# Shaping a minibinder for a Streptomyces dehydratase

Target, a dehydratase from Streptomyces: MRIFSDLDELVSAKGEHLGHSDWLELTPRRVCNFAAASSGGPARLAAVEEGAGAWGGSAAGGDIGGPLLLGLLPAMMREIFMVERCGTALNFGLERARFGPPVPVGSRVRGEGELSGAYGVPGGWLVSVRMTVELEGGRLPPACEADTVSLFLV

Starting binder, 72 residues: MKIRAERIGLRVSVEVEFDNGYTLRLEFFIPKDDKEKYAKMYKEGLKFIARFVGAPPDFPEKVIEEYLKEIS

Here is the predicted structure of the unmutated complex.
């Protein structure tokens, strides 16, 4: 994990690789938990797990679509870098995503981040991170690529 | 919400413009087989994207609808 003392240090690293997250196994339960998060929150998790047969049938039959894997990005980014002295960091948006072939259930994936841009705004910075979700074993193309934007406030 | 889709080789590029001017570009792999299965997987995953970007409730359905037109 790269640790930046403040926003000025982060901005100065524009164009640099930030590193990668740990490997994550895409178990059927983990896929089900991502589906529950999209459906509304903790109270719905049990209902989605009970209905996981419909999701699990599709997931157990092989593959996880790339758009679902974007749900991993916030957690992966928290493993890759942090800024010690900043006020607030918000997930501000997603500008672009490219999805490769679906990933088999049981695959191990990790995120890799590149600091692709930083733009001054009143009270802080809009920071762009290009994220790549790669498979263990180095399959090309990767599972997905995404251009993310975060708002860092002083 | 305005959505435009274009097939580019083995992908469909879907560009979404939201009412507040925010734009999002998504590129989907076109499978050789099982097109309906993949469309269902994409649609379910678009629910995560909708939460991530704060999209309207009909975003997943409308995006996949345009995707399917391009691969028909």
């Amino acid at each position: 994990m790269r640790i930046f003392s403040d926003l000025d240090e982060l901005v100065s690293a524009k164009g640099e690789h930030l590193g990668h997250s740990d490997w994550l196994e895409l178990t059927p339960r983990r896929v089900c938990n991502f589906a529950a998060a999209s459906s509304g929150g903790p109270a719905r998790l049990a209902a989605v797990e009970e209905g996981a047969g419909a999701w699990g049938g599709s997931a157990a039959g092989g593959d996880i679509g790339g758009p679902l894997l974007l749900g991993l990005l916030p957690a992966m980014m928290r493993e890759i870098f942090m800024v010690e002295r900043c006020g607030t960091a918000l997930n501000f948006g997603l500008e672009r995503a490219r999805f490769g072939p679906p990933v088999p259930v049981g695959s191990r994936v990790r995120g890799e981040g590149e600091l692709s841009g930083a733009y001054g705004v009143p009270g802080g910075w809009l920071v762009s991170v290009r994220m790549t979700v790669e498979l263990e074993g180095g399959r090309l193309p990767p599972a997905c690529e995404a251009d993310t934007v975060s708002l860092f406030l002083v | 919400m305005k959505i435009r889709a274009e097939r580019i080789g083995l992908r469909v590029s879907v560009e979404v413009e939201f009412d507040n001017g925010y734009t999002l570009r998504l590129e989907f792999f076109i499978p050789k087989d099982d097109k309906e299965k993949y469309a269902k997987m994409y649609k379910e995953g678009l629910k995560f994207i909708a939460r991530f970007v704060g999209a309207p409730p009909d975003f997943p359905e409308k995006v996949i609808e345009e995707y399917l037109k391009e691969i028909s």

The binder's third strand pairs with the target's strand at Glu95 to Phe99, while its helix lies against target residues including Trp55, Pro67 and Pro102. All structures and outcomes here are computed, with each change's effect inferred from a predicted interface rather than measured. Each design alters the template, meaning the best binder so far, and is compared with it.

## The helix and its neighbouring strand

Q: Does G45R damage the interface?

A: Yes, predicted binding suffers. Gly45, in the binder's helix, only grazes the target's Pro67 and Leu68. With arginine there is no reliable binding pose, perhaps because a long, charged side chain cannot fit this nonpolar spot.

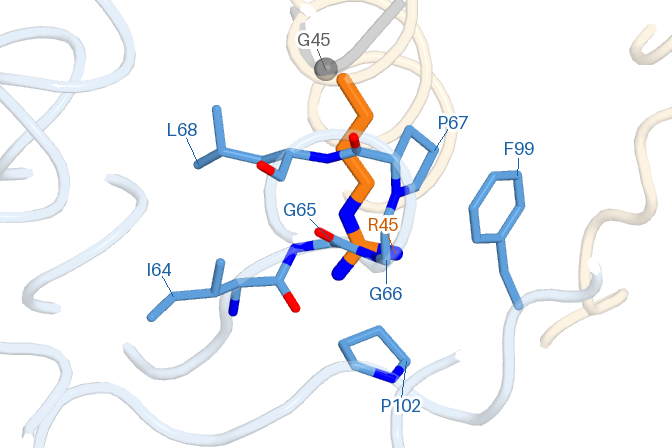
G45R laid onto the template's pose near Pro67 and Leu68, with the old side chain gray, the new one orange and target residues blue. Here and below, any dashes link polar atoms that lie close in one sampled model; the discussion ignores those that don't recur across predictions.

Q: Does M41D sacrifice binding strength?

A: Yes, predicted strength falls. The binder's helical Met41 rests against the target's Pro102, and the aspartate variant finds no dependable placement. A short, charged group is probably a poor partner for the proline ring.

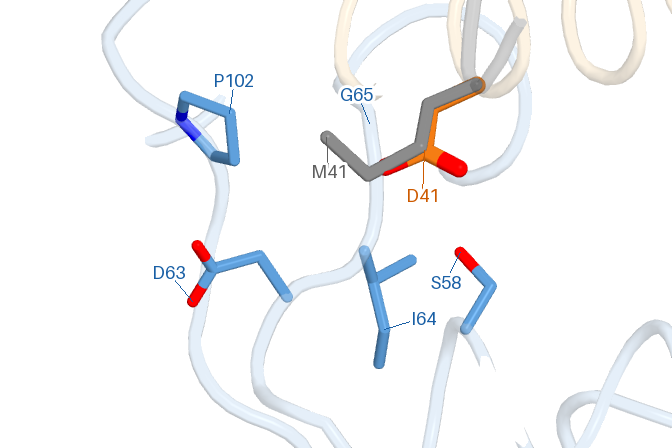
M41D overlaid on the template's pose, near target Asp63 and Pro102.

Q: Does the L26K variant bind more tightly than the template?

A: No, less tightly in the prediction. Leu26, on the binder's pairing strand, meets the target's Phe99. Lysine leaves the pose uncertain, plausibly because burying its charge is costly.

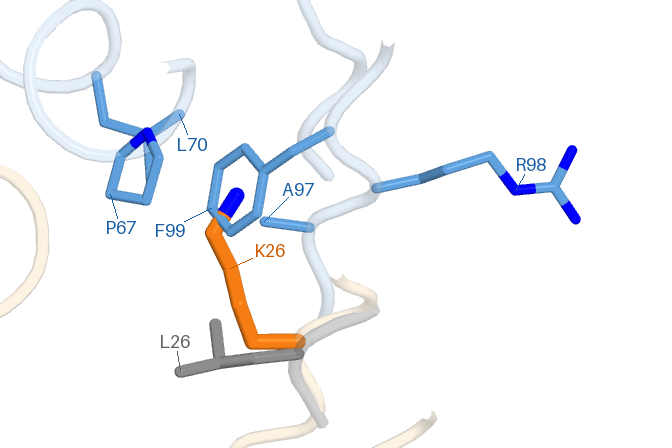
L26K overlaid on the template's pose, near target Ala97 and Phe99.

Q: Is L26Y a help, a hindrance or neither?

A: A predicted hindrance. Tyrosine could in principle stack with the target's Phe99, yet no convincing complex emerges. Leucine's shape may matter as well as its lack of charge.

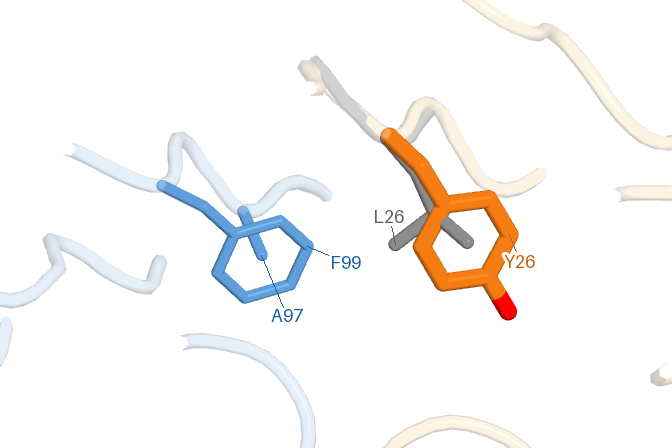
L26Y overlaid on the template's pose, beside target Ala97 and Phe99.

Q: Does G45V harm the interface?

A: Yes, binding is expected to suffer. Valine is nonpolar, like the target's Pro67 and Leu68 beside the glycine, but it too leaves the docking unresolved. That points to crowding more than charge.

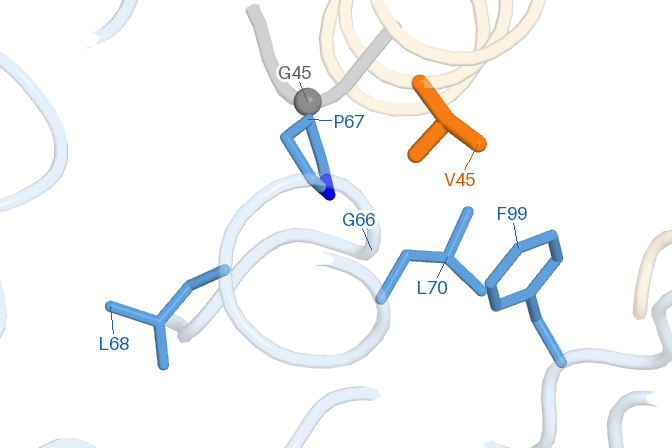
G45V near target Pro67, Leu68 and Phe99.

Q: Does R51P cost binding strength?

A: No, predicted strength improves greatly, and this design becomes the template. Arg51, in the binder's helix, hydrogen-bonds to the backbone of the target's Ala37, whereas proline makes no lasting contact.

Elsewhere, binder Met41 gains target Gly65 and binder Leu46 gains target Pro67, while binder Phe52 leaves target Leu94. The helix may settle more favorably, though these contacts do not fully explain the gain.

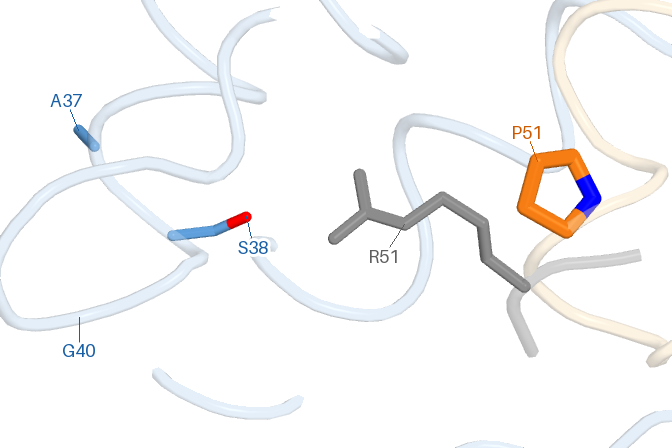
R51P near target Ala37, Ser38 and Gly40.

## The strand pairing and the target's loops

Q: Does the R25M variant hold the target more tightly?

A: No, far less tightly in the prediction. On the binder's pairing strand, methionine keeps arginine's backbone hydrogen bonds to target Glu95 and Ala97 and its contact with Arg96. Binder Phe28 loses target Pro67, but the contacts hardly account for so large a drop.

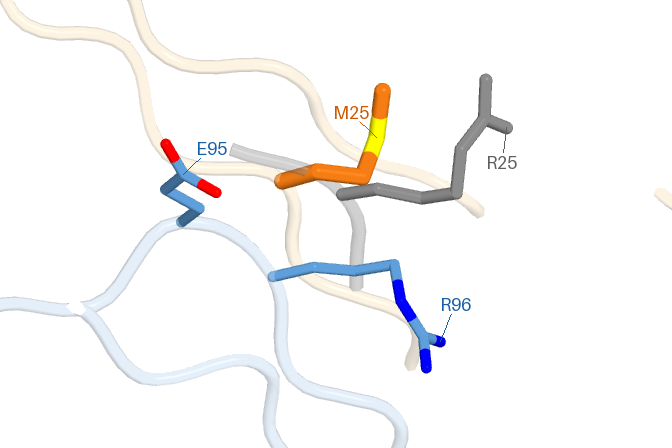
R25M beside target Glu95 and Arg96.

Q: What is the verdict on Y38F?

A: A large predicted hindrance. Tyr38, in the binder's helix, touches the target's Pro102 and Asp63 and hydrogen-bonds to the latter. Phenylalanine keeps only Pro102, and binder Met41 also loses Asp63. The hydroxyl appears to hold that target loop close.

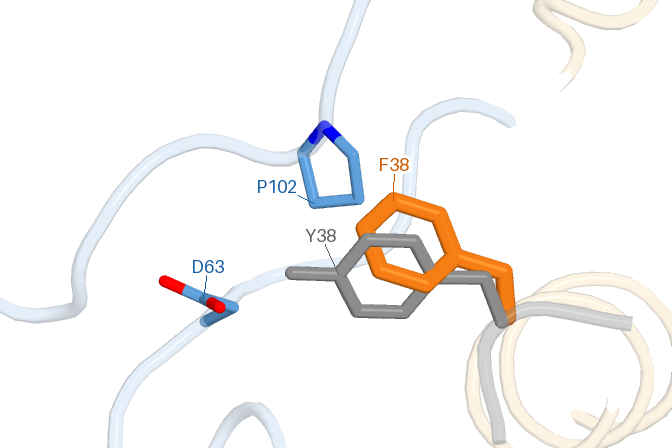
Y38F with target Asp63 and Pro102.

Q: Do F29H, Y38R and Y42M together damage the interface?

A: Yes, predicted binding suffers badly. In the template, the strand's Phe29 covers target Gly100 to Pro102, while the helix's Tyr38 meets target Asp63 and Pro102 and its Tyr42 meets target Gly66 and Pro67.

The variant docks differently, with His29 against target Arg85, Arg38 against target Val154, and Met42 just brushing that valine. Replacing three broad rings may undo the original fit, but no single change can be blamed.

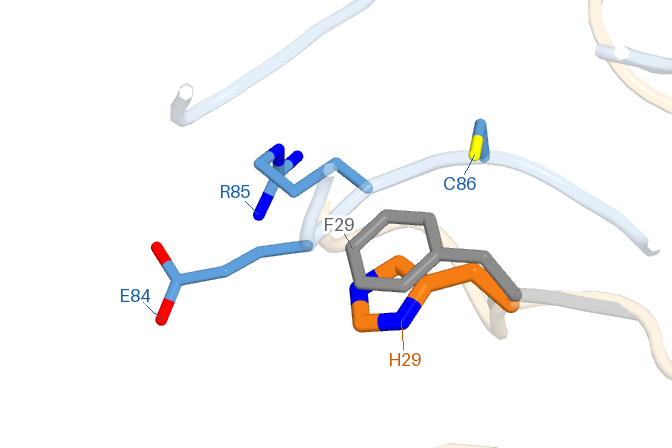
F29H near target Glu84, Arg85 and Cys86, with the old binder laid onto the new pose.

Q: Does E27R sacrifice binding strength?

A: Yes, a great deal of predicted strength. The binder's Glu27 pairs its backbone with target Ala97 and Phe99 and forms salt bridges to Arg96 and Arg98. The variant has no trustworthy pose, presumably because repulsion replaces that attraction.

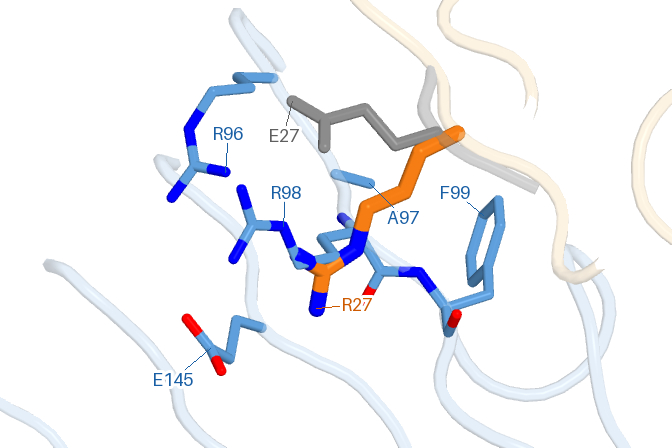
E27R overlaid on the template's pose, near target Arg96 and Arg98.

## The helix face and the supporting strand

Q: Does the G45A variant bind more tightly than the template?

A: No, it is predicted to bind far less tightly. Even one added methyl group near the target's Pro67 and Leu68 leaves the placement uncertain. As with arginine and valine, the likely reason is that only glycine lets the helix approach closely enough.

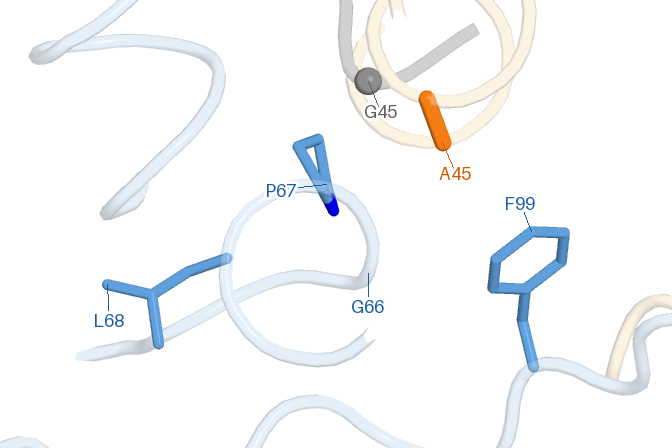
G45A beside target Gly66, Pro67 and Leu68.

Q: Taken together, do R11Q, L26I and F48L help or hinder?

A: They are a large predicted hindrance. In the template, Arg11 on the second strand lies against target Arg98, Leu26 meets target Phe99, and the helix's Phe48 touches target Val48, Leu68 and Gly71. No reliable pose remains. Altered nonpolar shapes could be responsible, but the three effects cannot be separated.

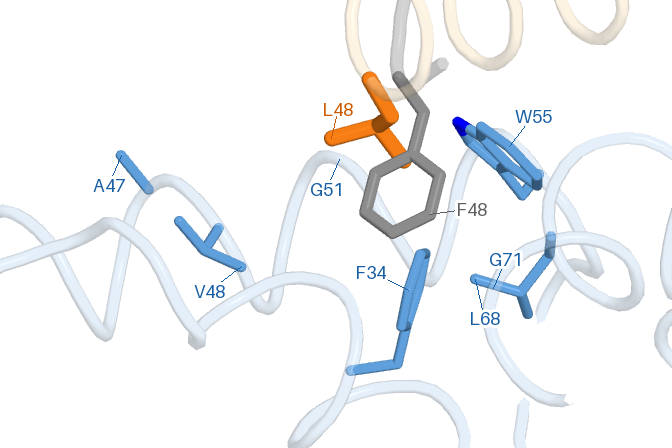
F48L among target Val48, Trp55, Leu68 and Gly71.

Q: Does V16F hurt the interface?

A: Yes, predicted binding suffers severely. Val16, on the binder's second strand, has no persistent contact with the target, yet phenylalanine leaves the complex poorly defined. Contacts do not explain this; the larger ring might disturb the binder's own fold.

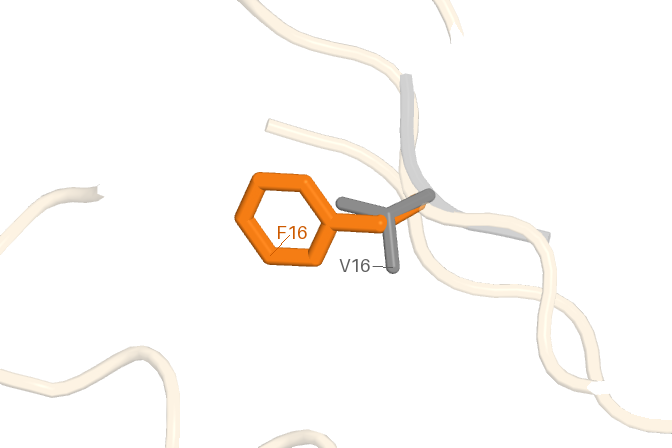
V16F overlaid on the template's pose, with no target residue near enough to draw.

Q: Does R11F give up binding strength?

A: No, predicted strength improves, and the change joins R51P in the template. The binder's Arg11 places a positive charge beside the target's Arg98. Phenylalanine keeps that contact without the repulsion and also reaches target Pro141, which seems to outweigh binder Phe28 and Leu46 both losing target Pro67.

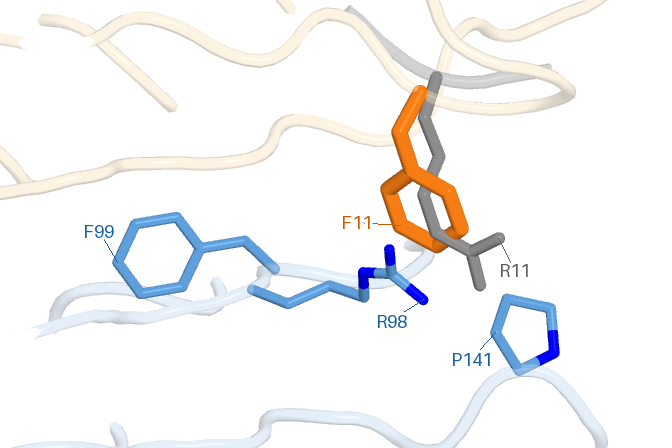
R11F with target Arg98, Phe99 and Pro141.

Q: Does the F11V variant bind more tightly?

A: No, far less tightly in the prediction. Valine loses the ring's contacts with target Arg98 and Pro141 and forms no steady replacements. Being uncharged is apparently not enough here, and the side chain also needs reach.

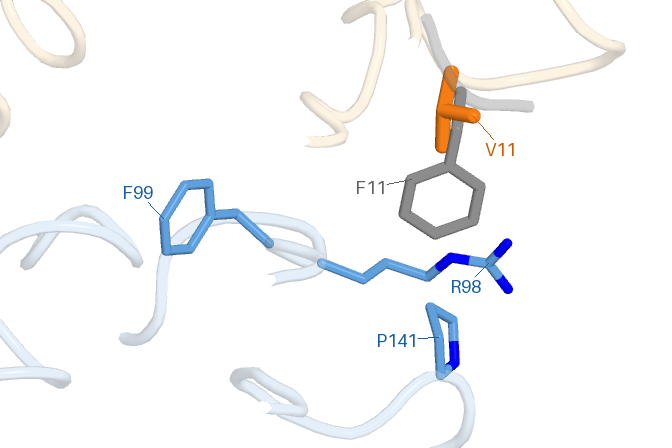
F11V near target Arg98 and Pro141.

## Around the target's Phe99

Q: Is L26A a help, a hindrance or neither?

A: A large predicted hindrance. Alanine gives up leucine's contact with target Phe99 and only skims Ala97, probably leaving a gap. Alongside lysine and tyrosine, it suggests a site suited to a medium-sized aliphatic side chain.

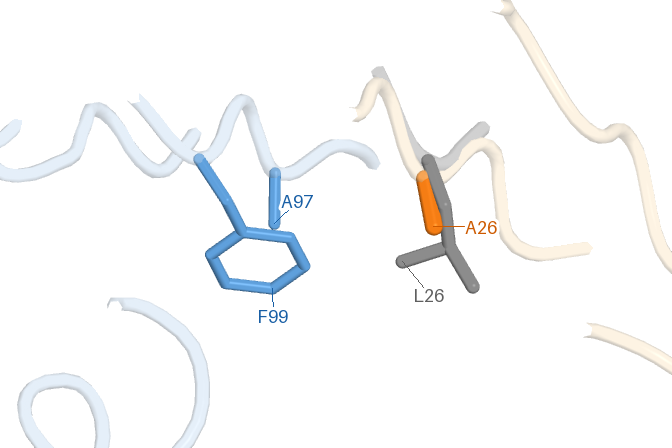
L26A beside target Ala97 and Phe99.

Q: Do F11L, L26F and E27A together damage the interface?

A: Yes, predicted binding suffers greatly, and no dependable pose is found. The design replaces the ring against target Arg98 and Pro141, enlarges the side chain facing target Phe99, and removes the charge that pairs with target Arg96 and Arg98. Any of these could contribute.

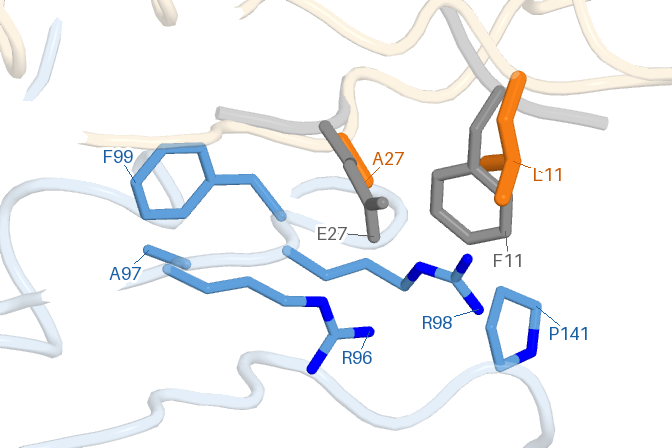
E27A and F11L overlaid on the template's pose, near target Arg96, Arg98 and Pro141.

## The rim of the interface

Q: Do I30N, A39V and P51K together sacrifice binding strength?

A: No, predicted strength improves, and all three enter the template. Binder positions 30, in a loop, and 39, in the helix, make no steady target contact before or after. Unlike proline, Lys51 touches target Ala47 and forms a salt bridge with Glu50.

Binder Phe48 also gains target Pro67, and binder Ile49 gains target Phe99. The helix may sit more snugly, but the credit belongs to the set.

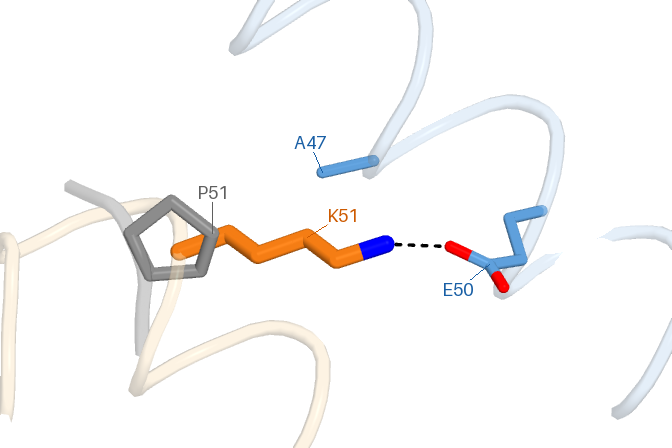
P51K with target Ala47 and Glu50, with the old binder laid onto the new pose.

Q: Does the K51D variant bind more tightly than the template?

A: No, about as tightly in the prediction, so the template keeps lysine. Aspartate loses both target Ala47 and the salt bridge to Glu50, and binder Leu26 loses its contact with target Phe99. The salt bridge therefore seems dispensable and is unlikely to explain the preceding gain.

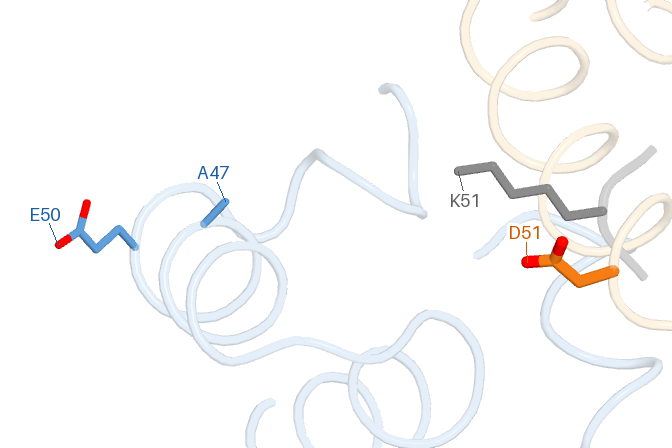
K51D near target Ala47 and Glu50.

## What this target wants

The best design carries R11F, I30N, A39V and R51K, the last reached by way of proline. Its modelled interface is confident, and its predicted binding is far better than the starting binder's.

Final sequence: MKIRAERIGLFVSVEVEFDNGYTLRLEFFNPKDDKEKYVKMYKEGLKFIAKFVGAPPDFPEKVIEEYLKEIS

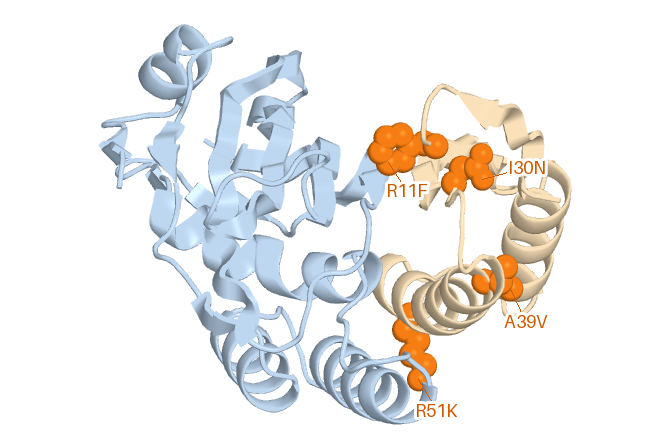
The final complex, with the target pale blue, the binder pale orange and side chains that differ from the start as orange spheres.

The predictions favor a binder strand that pairs with the target's Glu95 to Phe99. On it, they favor leucine at 26 against target Phe99, glutamate at 27 for target Arg96 and Arg98, and arginine over methionine at 25. Next door, position 11 does best with an aromatic ring spanning target Arg98 and Pro141.

In the binder's helix, they favor glycine at 45, methionine over aspartate at 41, and tyrosine at 38, although its hydrogen bond to target Asp63 is absent from the final model. The rings of binder Phe29, Tyr42 and Phe48 cover nonpolar target surface, but are tested only in combinations. Position 51 accepts either charge.

They disfavor any added side chain tried at binder position 45, a positive charge facing the target's arginines, a charged, small or aromatic residue at 26, and a bulky ring at 16, even though that position lies away from the target.